Student: The surface in play is one face of a DUF4352 domain-containing protein from Propionicimonas paludicola: several strands and the loops beside them, part greasy, part polar. A 92-residue minibinder covers it. Here are the two starting sequences.
Target: MVPGKKMTTAAPIGLGETSPANPVAVSLTKLVRLQVEGKGPGEISGPAVAVTVRIRNQATSPLDLDHVIVNLLDATGQLATPMTADPAAPFHGQLAAGADQSAVYVFSVTKDALRPVQISVTYNVEEPTVLFKGNL
Starting binder: MEKDFEDMTLEELKELGLELKKTHSNYSLEEIMIIVQIQIYVAMVRLNLLKKKKPEKPDDVMELFESLSKKDKDKIIFMAAISIYQISQMNQ

The predicted pose of the binder on its target:
């Protein structure tokens, strides 16, 4: 069955920009190339990018951070495999109204496939996905 | 319909994964199924549902997944579905 409600994606913004608070603002506060050890199934030890995502909840109600989904697409159009090893520390739990929190997502990707990179952040299926695009 | 993602079954999640052939035509069917299994694994890690188990292969993930409560499985499917749908919208 195909989902009846379709998620939309906002126009890309630069890696260093913040999405308009509507009413949740999203930014990438740190992007680091590193080497990681694969821990889970399908995780290959090697070059990766750690992405620190900040979410500022300017709504009047809590945000369920369990539903925050972050993905990375490399320069060749390939989906980067998510890594669960350190420093990965993804969002979880609730984010109170008016609060902000950061989390770290790690993706397996080589340095020669980062020009450009695309990073998408969905925090609510009823709101447009925030899309970041740029060179690392 | 708001509940479409929340009502998705595992079979429907796999069907959603197969839609990646339309947007990522260079993926094999095997690669697509691995992507689906990885999204399930990532959701299980985020929800702290692995406990002491350490799946080494994607198929081991599916055995662990099937052992979970319906409530936990439903949440995992929801998270994986959002991720796969998001992916299908990217590489354009």
């Amino acid at each position: 069955m195909v989902p009846g409600k379709k998620m939309t994606t906002a126009a890309p913004i630069g890696l260093g920009e913040t999405s308009p608070a509507n009413p949740v603002a999203v930014s990438l506060t740190k992007l680091v190339r590193l080497q990681v050890e694969g821990k889970g199934p399908g995780e290959i030890s090697g070059p990766a990018v750690a992405v620190t995502v900040r979410i500022r909840n300017q709504a009047t109600s809590p945000l369920d951070l369990d539903h925050v989904i972050v993905n990375l697409l490399d320069a060749t159009g390939q989906l980067a495999t998510p890594m669960t090893a350190d420093p990965a520390a993804p969002f979880h739990g609730q984010l109170a109204a008016g609060a902000d929190q950061s989390a770290v997502y790690v993706f397996s990707v080589t340095k020669d496939a980062l020009r450009p990179v695309q990073i998408s952040v969905t925090y609510n299926v009823e709101e447009p996905t925030v899309l970041f695009k740029g060179n690392l | 319909m708001e509940k479409d993602f929340e009502d998705m079954t595992l079979e429907e999640l796999k069907e959603l994964g197969l839609e990646l052939k339309k947007t990522h035509s260079n993926y094999s069917l095997e690669e697509i199924m691995i992507i689906v299994q990885i999204q399930i694994y990532v959701a299980m890690v985020r929800l702290n549902l692995l406990k002491k188990k350490k799946p080494e292969k994607p198929d081991d993930v599916m055995e662990l997944f099937e052992s979970l409560s319906k409530k936990d499985k439903d949440k995992i499917i929801f998270m994986a579905a959002i991720s796969i749908y998001q992916i299908s919208q990217m590489n354009q």
What holds them together?

Tutor: Mostly two binder helices. On helix 2, Ile38, Val42 and Val45 lie against the target's Pro82 and Thr84, and Arg46 hydrogen-bonds to target backbone. On helix 4, Ile82 sits among the target's Met7, Ile69, Thr122 and Val125, while Gln86 hydrogen-bonds to polar groups nearby. All of this, structures and rankings alike, comes from a computer model: plausible, but untested in any experiment.

Student: Take a triple mutant first: glutamine in place of Val45 on helix 2, with glutamine in place of Ile82 and phenylalanine in place of Ile87 on helix 4. How does it do?

Tutor: It ranks far lower, so the start remains the current lead. Val45 had touched the target's Thr84, Ile82 its greasy cluster, and Ile87 its Asn71 and Leu79. The model no longer places the mutant confidently, so there are no new contacts to read. Polar glutamine probably suits the cluster around Ile82 poorly, but the three swaps can't be separated.

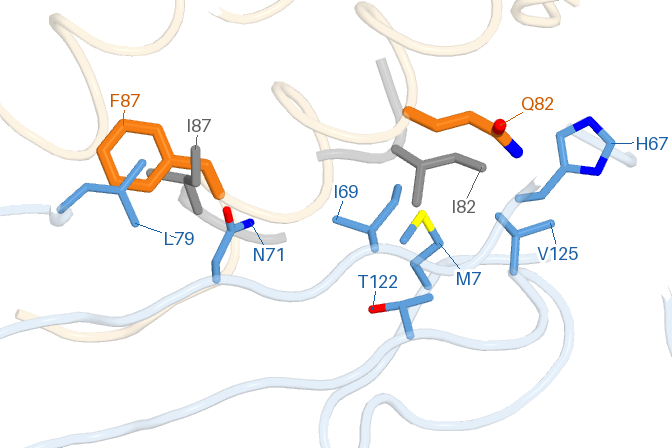
Glutamine in place of Ile82 and phenylalanine in place of Ile87, old side chains gray and new ones orange, near the target's Met7, Ile69, Leu79 and Val125 in blue. Only one of the repeated predictions is pictured each time, with dashes for its possible hydrogen bonds; a bond that most other predictions lack is treated as absent in the text.

Student: What about isoleucine in place of Arg46, on helix 2?

Tutor: A predicted loss, and the current lead stays. Arg46 hydrogen-bonds through its side chain to the backbone of the target's Leu65, Asp66, Val68 and Phe91, and rests on Pro90. Isoleucine keeps only Pro90. The likely reason is that its side chain can't hydrogen-bond at all.

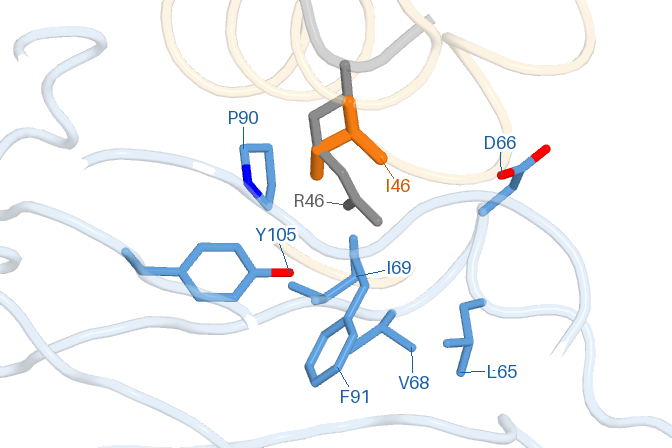
Isoleucine in place of Arg46, near the target's Leu65, Asp66, Val68, Pro90 and Phe91.

Student: Next, asparagine in place of His24, in a loop.

Tutor: This mutant ranks lower and isn't carried forward. Neither side chain has a lasting contact with the target, so the swap has no direct explanation. Elsewhere, the binder's Lys75 loses its salt bridge with the target's Asp66, which may be part of the cost.

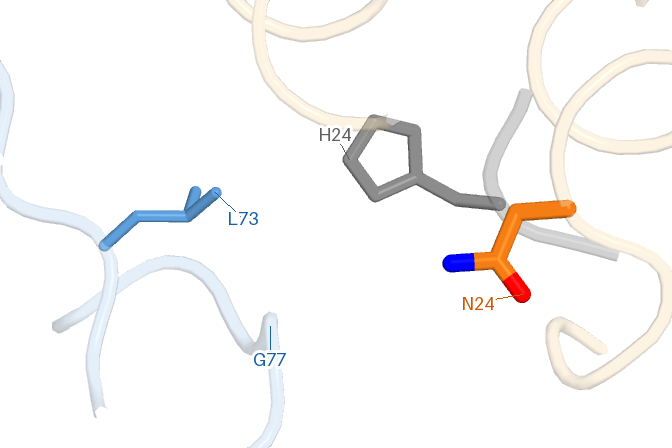
Asparagine in place of His24, with the target's Leu73 and Gly77.

Student: Now three together: glutamate in place of Tyr27 in a loop, and valine in place of Arg46 and isoleucine in place of Leu47 on helix 2.

Tutor: The modelled interaction gets much weaker, and the lead is unchanged. Tyr27's side chain had hydrogen-bonded to the backbone of the target's Leu79, Arg46 had its several backbone bonds, and Leu47 only grazed Asp66. The new pose is too uncertain to interpret. Valine, like isoleucine, can't replace Arg46's hydrogen bonds, though the blame may be shared.

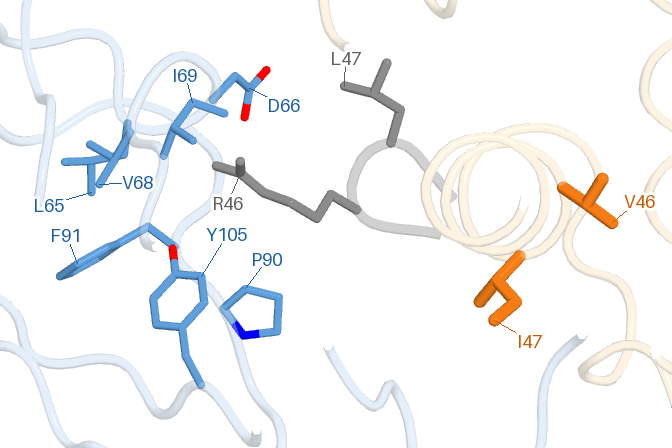
Valine in place of Arg46 and isoleucine in place of Leu47, laid onto the earlier design's pose, near the target's Asp66, Val68, Pro90 and Phe91.

Student: And leucine in place of Glu12, on helix 1?

Tutor: It ranks lower, so the lead holds. Glu12 rests on the target's Met1; leucine just skims Met1 and Pro3. At the same time, Arg46 loses its bonds to the backbone of Leu65 and Asp66. That second change may matter more, but the contacts don't settle it.

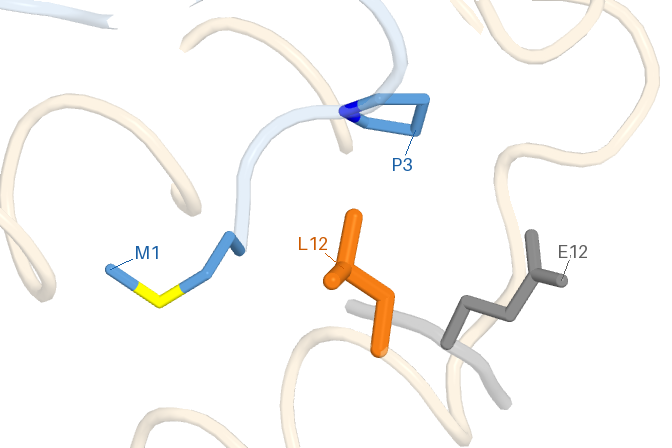
Leucine in place of Glu12, near the target's Met1 and Pro3.

Student: Try tyrosine in place of Asp4 in a loop, asparagine in place of Ile87 on helix 4, and leucine in place of Asn91 in the loop after it.

Tutor: A large predicted loss; nothing is carried forward. Asp4 had only light contact with the target's Gly4 and Lys5. Ile87 touched Asn71 and Leu79, and Asn91's side chain hydrogen-bonded to the backbone of Gly77. No reliable pose replaces these. Two of the swaps reverse polarity where the old side chain seemed suited, a possible reason, but no swap is tested alone.

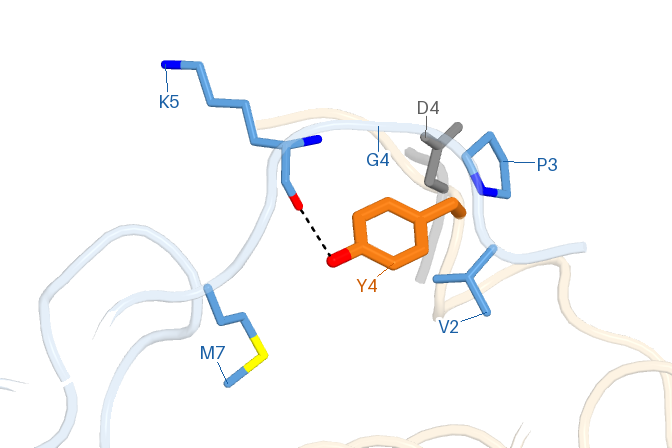
Tyrosine in place of Asp4, near the target's Val2, Pro3, Gly4, Lys5 and Met7.

Student: Histidine in place of Gln86, on helix 4?

Tutor: This single swap ranks far lower, and the lead stays put. Gln86 hydrogen-bonds to the backbone of the target's Ile69 and to the side chains of Asn71, Ser120 and Thr122. With histidine, the model loses confidence in the binding pose. The ring is polar too, but its different shape probably can't serve so many partners.

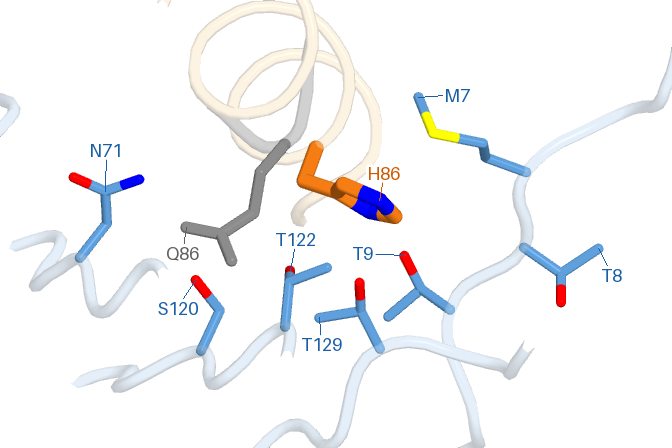
Histidine in place of Gln86, near the target's Asn71, Ser120, Thr122 and Thr129.

Student: Three swaps on helix 2: arginine in place of Tyr41, histidine in place of Val45 and tyrosine in place of Arg46.

Tutor: The mutant falls far behind, so the current lead survives. Tyr41 lay against the target's Gly40, Pro41 and Thr84, Val45 against Thr84, and Arg46 held the backbone beyond. No trustworthy pose shows what the new side chains do. Changing three neighbouring contacts at once is probably too much, and none can be singled out.

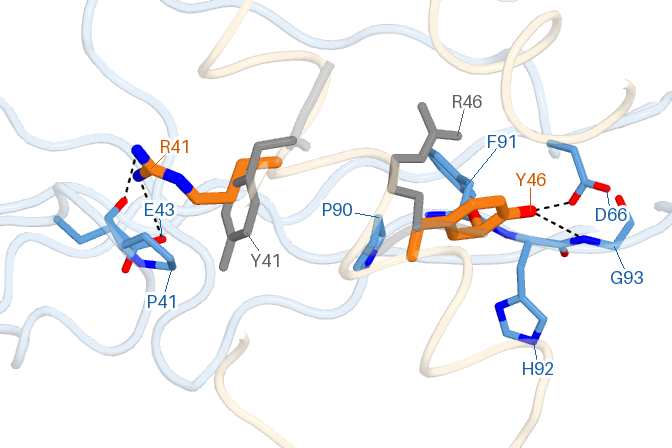
Tyrosine in place of Arg46 and arginine in place of Tyr41, near the target's Pro41, Glu43, Asp66, Pro90 and Phe91.

Student: What does methionine do in place of Ser83, on helix 4?

Tutor: It brings a large predicted loss, and the lead is kept. Ser83 is small and hydrogen-bonds to the side chain of the target's Asn71. Methionine is longer and lacks that ability, which likely explains why the model can't settle on a pose.

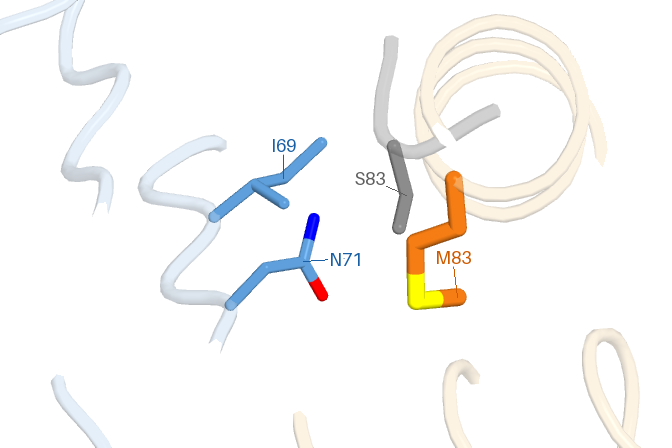
Methionine in place of Ser83, near the target's Ile69 and Asn71.

Student: Then isoleucine in place of Lys3 in a loop, glutamine in place of Arg46 on helix 2, and glutamate in place of Phe78 on helix 4.

Tutor: This one ranks higher and becomes the current lead, with all three swaps carried forward. Lys3 had no steady contact; at Ile3, the binder's backbone now pairs with the backbone of the target's Lys5. Gln46 still hydrogen-bonds to the backbone of Asp66 and Val68 and rests on Pro90. Glu78 gives up Phe78's contact with His67. Glutamine is polar enough to keep part of arginine's role, but the gain belongs to the set.

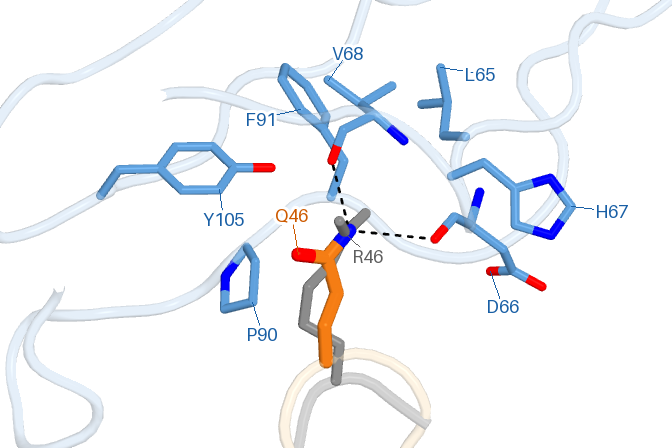
Glutamine in place of Arg46, near the target's Asp66, Val68, Pro90, Phe91 and Tyr105.

Student: On that lead, aspartate in place of Tyr85, on helix 4?

Tutor: A predicted gain, so Asp85 joins the lead. Tyr85 touches the target's Met7 and Thr8 and hydrogen-bonds around Thr8 and Thr9; Asp85 keeps only Met7. Yet the binder's Gln89 now hydrogen-bonds to the backbone of Met7 and Thr9. Perhaps the smaller aspartate leaves it room.

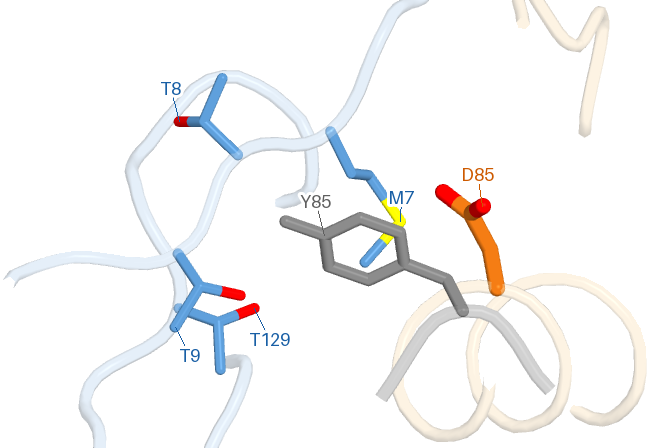
Aspartate in place of Tyr85, near the target's Met7, Thr8, Thr9 and Thr129.

Student: Leucine in place of Ile82, also on helix 4, looks conservative. Is it?

Tutor: Not to the model: it ranks lower, and isoleucine stays. Ile82 touches the target's Met7, Ile69 and Val125. Leucine keeps Met7 and Val125 but trades Ile69 for His67. Both are greasy and equal in size, so their different branching is the probable cause.

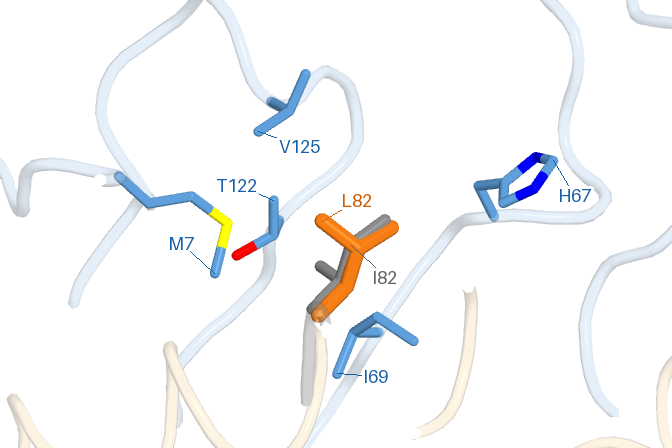
Leucine in place of Ile82, near the target's Met7, His67, Ile69 and Val125.

Student: Asparagine in place of Val42, on helix 2?

Tutor: The modelled interaction gets weaker, and the lead is unchanged. Both side chains rest on the target's Pro82, so the contact list alone doesn't show the difference. Asparagine's polar end is likely a poorer match for proline than valine is.

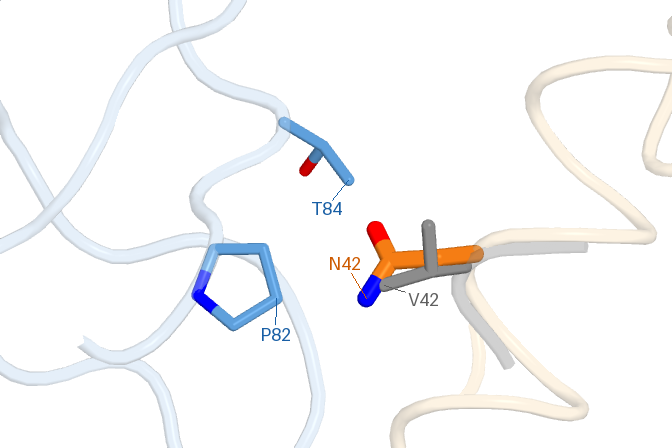
Asparagine in place of Val42, near the target's Pro82 and Thr84.

Student: Now three loop positions: tyrosine in place of Phe5, methionine in place of Asn26 and isoleucine in place of Met90.

Tutor: They rank far lower together, and none is kept. Phe5 leaves the target's Lys5, Met7 and Val125 with nothing in exchange. Met26 only brushes Thr76. Ile90 holds Leu73 and gains Leu131, but drops Asn71, Leu72, Gln118 and Ser120. Isoleucine is shorter than methionine, which may explain its narrower reach, though not how the loss is shared.

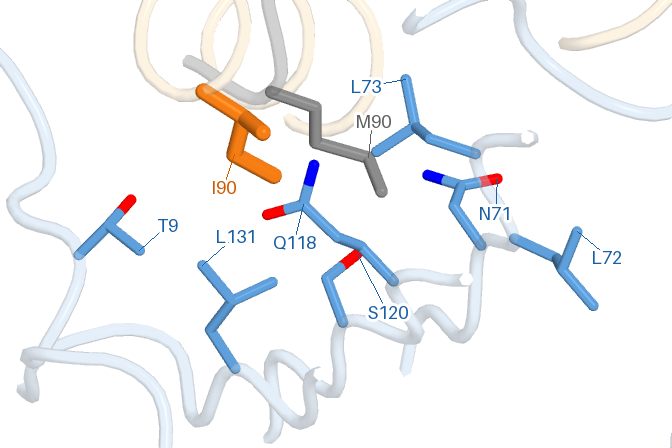
Isoleucine in place of Met90, near the target's Asn71, Leu73, Gln118, Ser120 and Leu131.

Student: Tyrosine in place of Met1, at the very start of the chain?

Tutor: It ranks lower, so Met1 stays. Met1 is only marginally in contact with the target's Lys5 and Lys6, and Tyr1 has no steady contact. So little is lost that the contacts hardly account for the result.

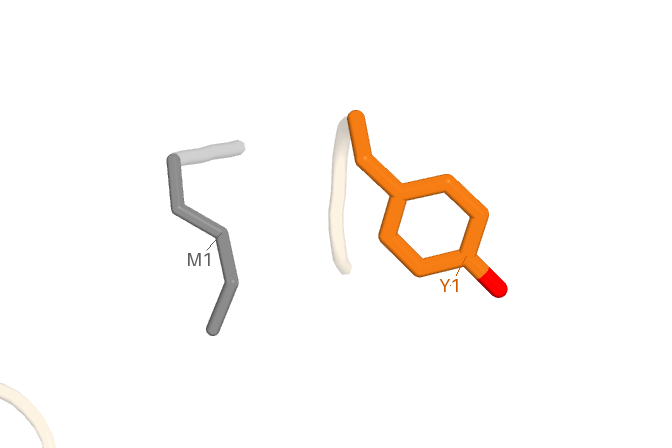
Tyrosine in place of Met1, with the old binder laid onto the new pose and no target residue close enough to be drawn.

Student: Alanine in place of Gln39, on helix 2?

Tutor: A predicted gain, and Ala39 enters the lead. Gln39 sits at the fringe of the target's Asn71, Ala39 at the fringe of Leu79. Around it, Ile38 shifts from Pro82 to Leu79, Tyr27's hydrogen bond moves to the backbone of Gly77, and Tyr41 gains one to Glu43. The smaller side chain may let the helix settle differently.

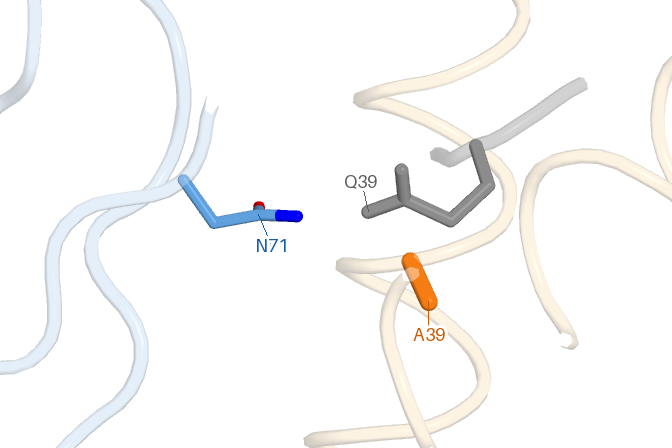
Alanine in place of Gln39, near the target's Asn71.

Student: Next, phenylalanine in place of Tyr27 in a loop, alanine in place of Val61 on helix 3, and isoleucine in place of Met90 in a loop.

Tutor: Ranked far lower, the trio is dropped. Phe27 touches the target's Gln78 but, lacking a hydroxyl, can't make tyrosine's bond to the backbone of Gly77. Ala61 has a weaker hold on Pro41, and Ile90 again loses Gln118 and Ser120 while keeping Leu73 and Leu131. Each could contribute.

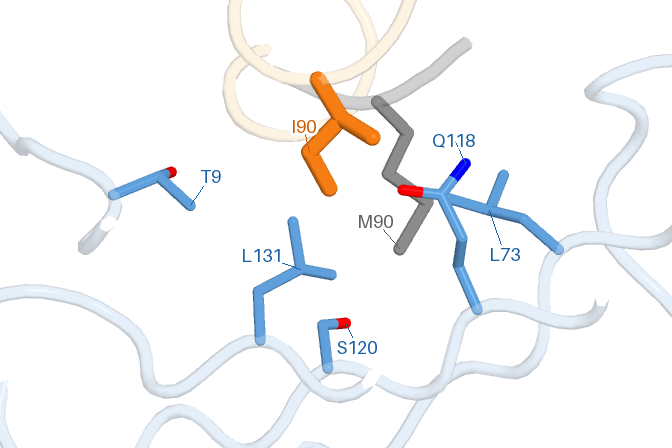
Isoleucine in place of Met90, near the target's Leu73, Gln118, Ser120 and Leu131.

Student: Arginine in place of Leu47 on helix 2, glutamine in place of Leu50 in the loop beyond, and valine in place of Ile82 on helix 4?

Tutor: The modelled interaction gets much weaker, and the lead stands. Leu47 and Leu50 make only slight contact, with the target's Asp66 and His67 and with Thr84. Ile82 touches Met7, Ile69, Thr122 and Val125. The mutant has no dependable pose. Valine is smaller and may fill that cluster less well, but the other swaps could matter too.

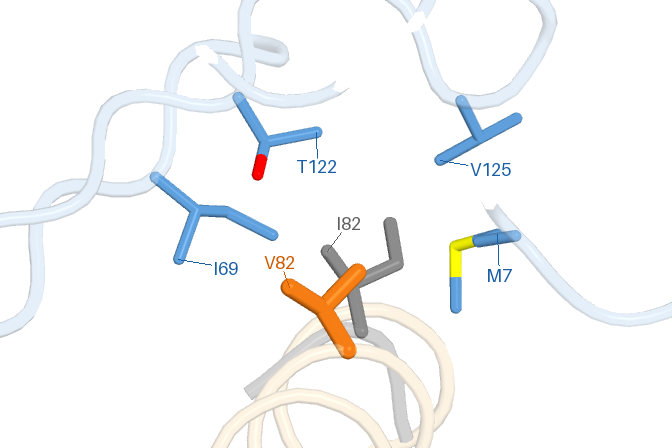
Valine in place of Ile82, near the target's Met7, Ile69, Thr122 and Val125.

Student: And asparagine in place of Met79, on helix 4?

Tutor: A large predicted loss from one swap, so Met79 remains. Methionine lies against the target's His67 and Ile69; asparagine keeps only Ile69. Phe5 and Gln89 pick up contacts with Met7 and Thr9, but these don't make up for it. A shorter, polar side chain probably suits this greasy spot badly.

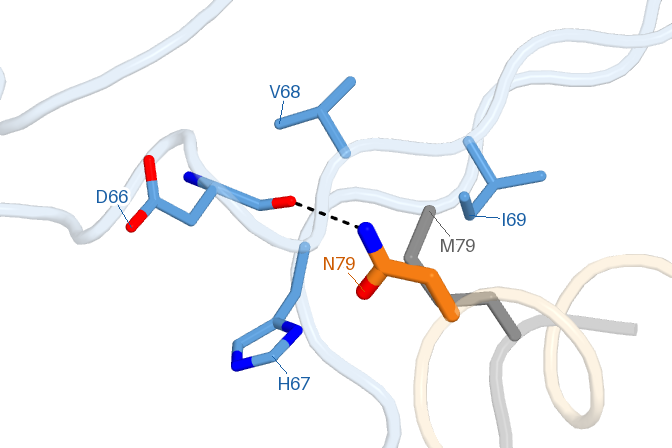
Asparagine in place of Met79, near the target's Asp66, His67, Val68 and Ile69.

Student: Which design is best overall, then?

Tutor: The lead that gained Ala39. It carries Ile3, Ala39, Gln46, Glu78 and Asp85, and ranks far higher than the start.
Final binder: MEIDFEDMTLEELKELGLELKKTHSNYSLEEIMIIVQIAIYVAMVQLNLLKKKKPEKPDDVMELFESLSKKDKDKIIEMAAISIDQISQMNQ

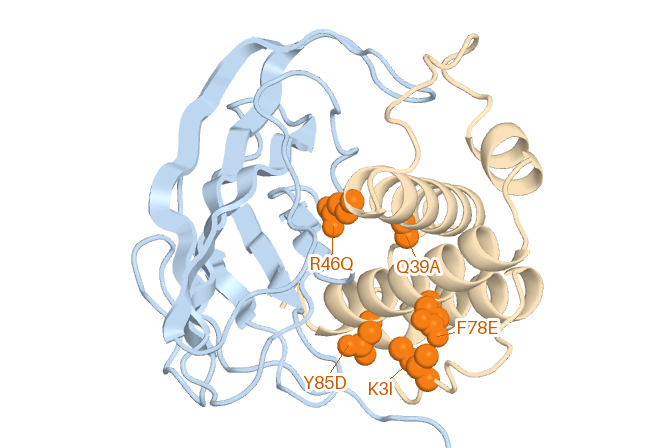
The whole final complex, target pale blue and binder pale orange, with the side chains that differ from the start as orange spheres.

Student: So what does this target want from a binder?

Tutor: The predictions favor a greasy core with hydrogen bonds around it. On helix 4, position 82 does best with isoleucine: leucine alone ranks lower, and glutamine and valine appear only in sets that fail badly. Position 79 wants methionine against the target's His67 and Ile69. On helix 2, position 42 wants a nonpolar side chain on Pro82.

The polar positions are just as demanding. Gln86 and Ser83 meet the strand residues around Asn71, and replacing either one alone costs a lot. Position 46 needs a side chain that can hydrogen-bond to target backbone: arginine and glutamine do, while isoleucine alone ranks lower. At position 85, small, charged aspartate is preferred to tyrosine, and at 39, alanine to glutamine.

Other advice is more tentative. Keeping Tyr27, Val45, Ile87 and Met90 looks sensible, but their replacements were only seen in groups. What to avoid is clearer: polar side chains facing greasy patches, greasy ones where a hydrogen bond is needed, and the assumption that a similar side chain will fit equally well. Contacts are also an incomplete guide, since swaps at His24 and Met1 rank lower with little direct contact to explain it.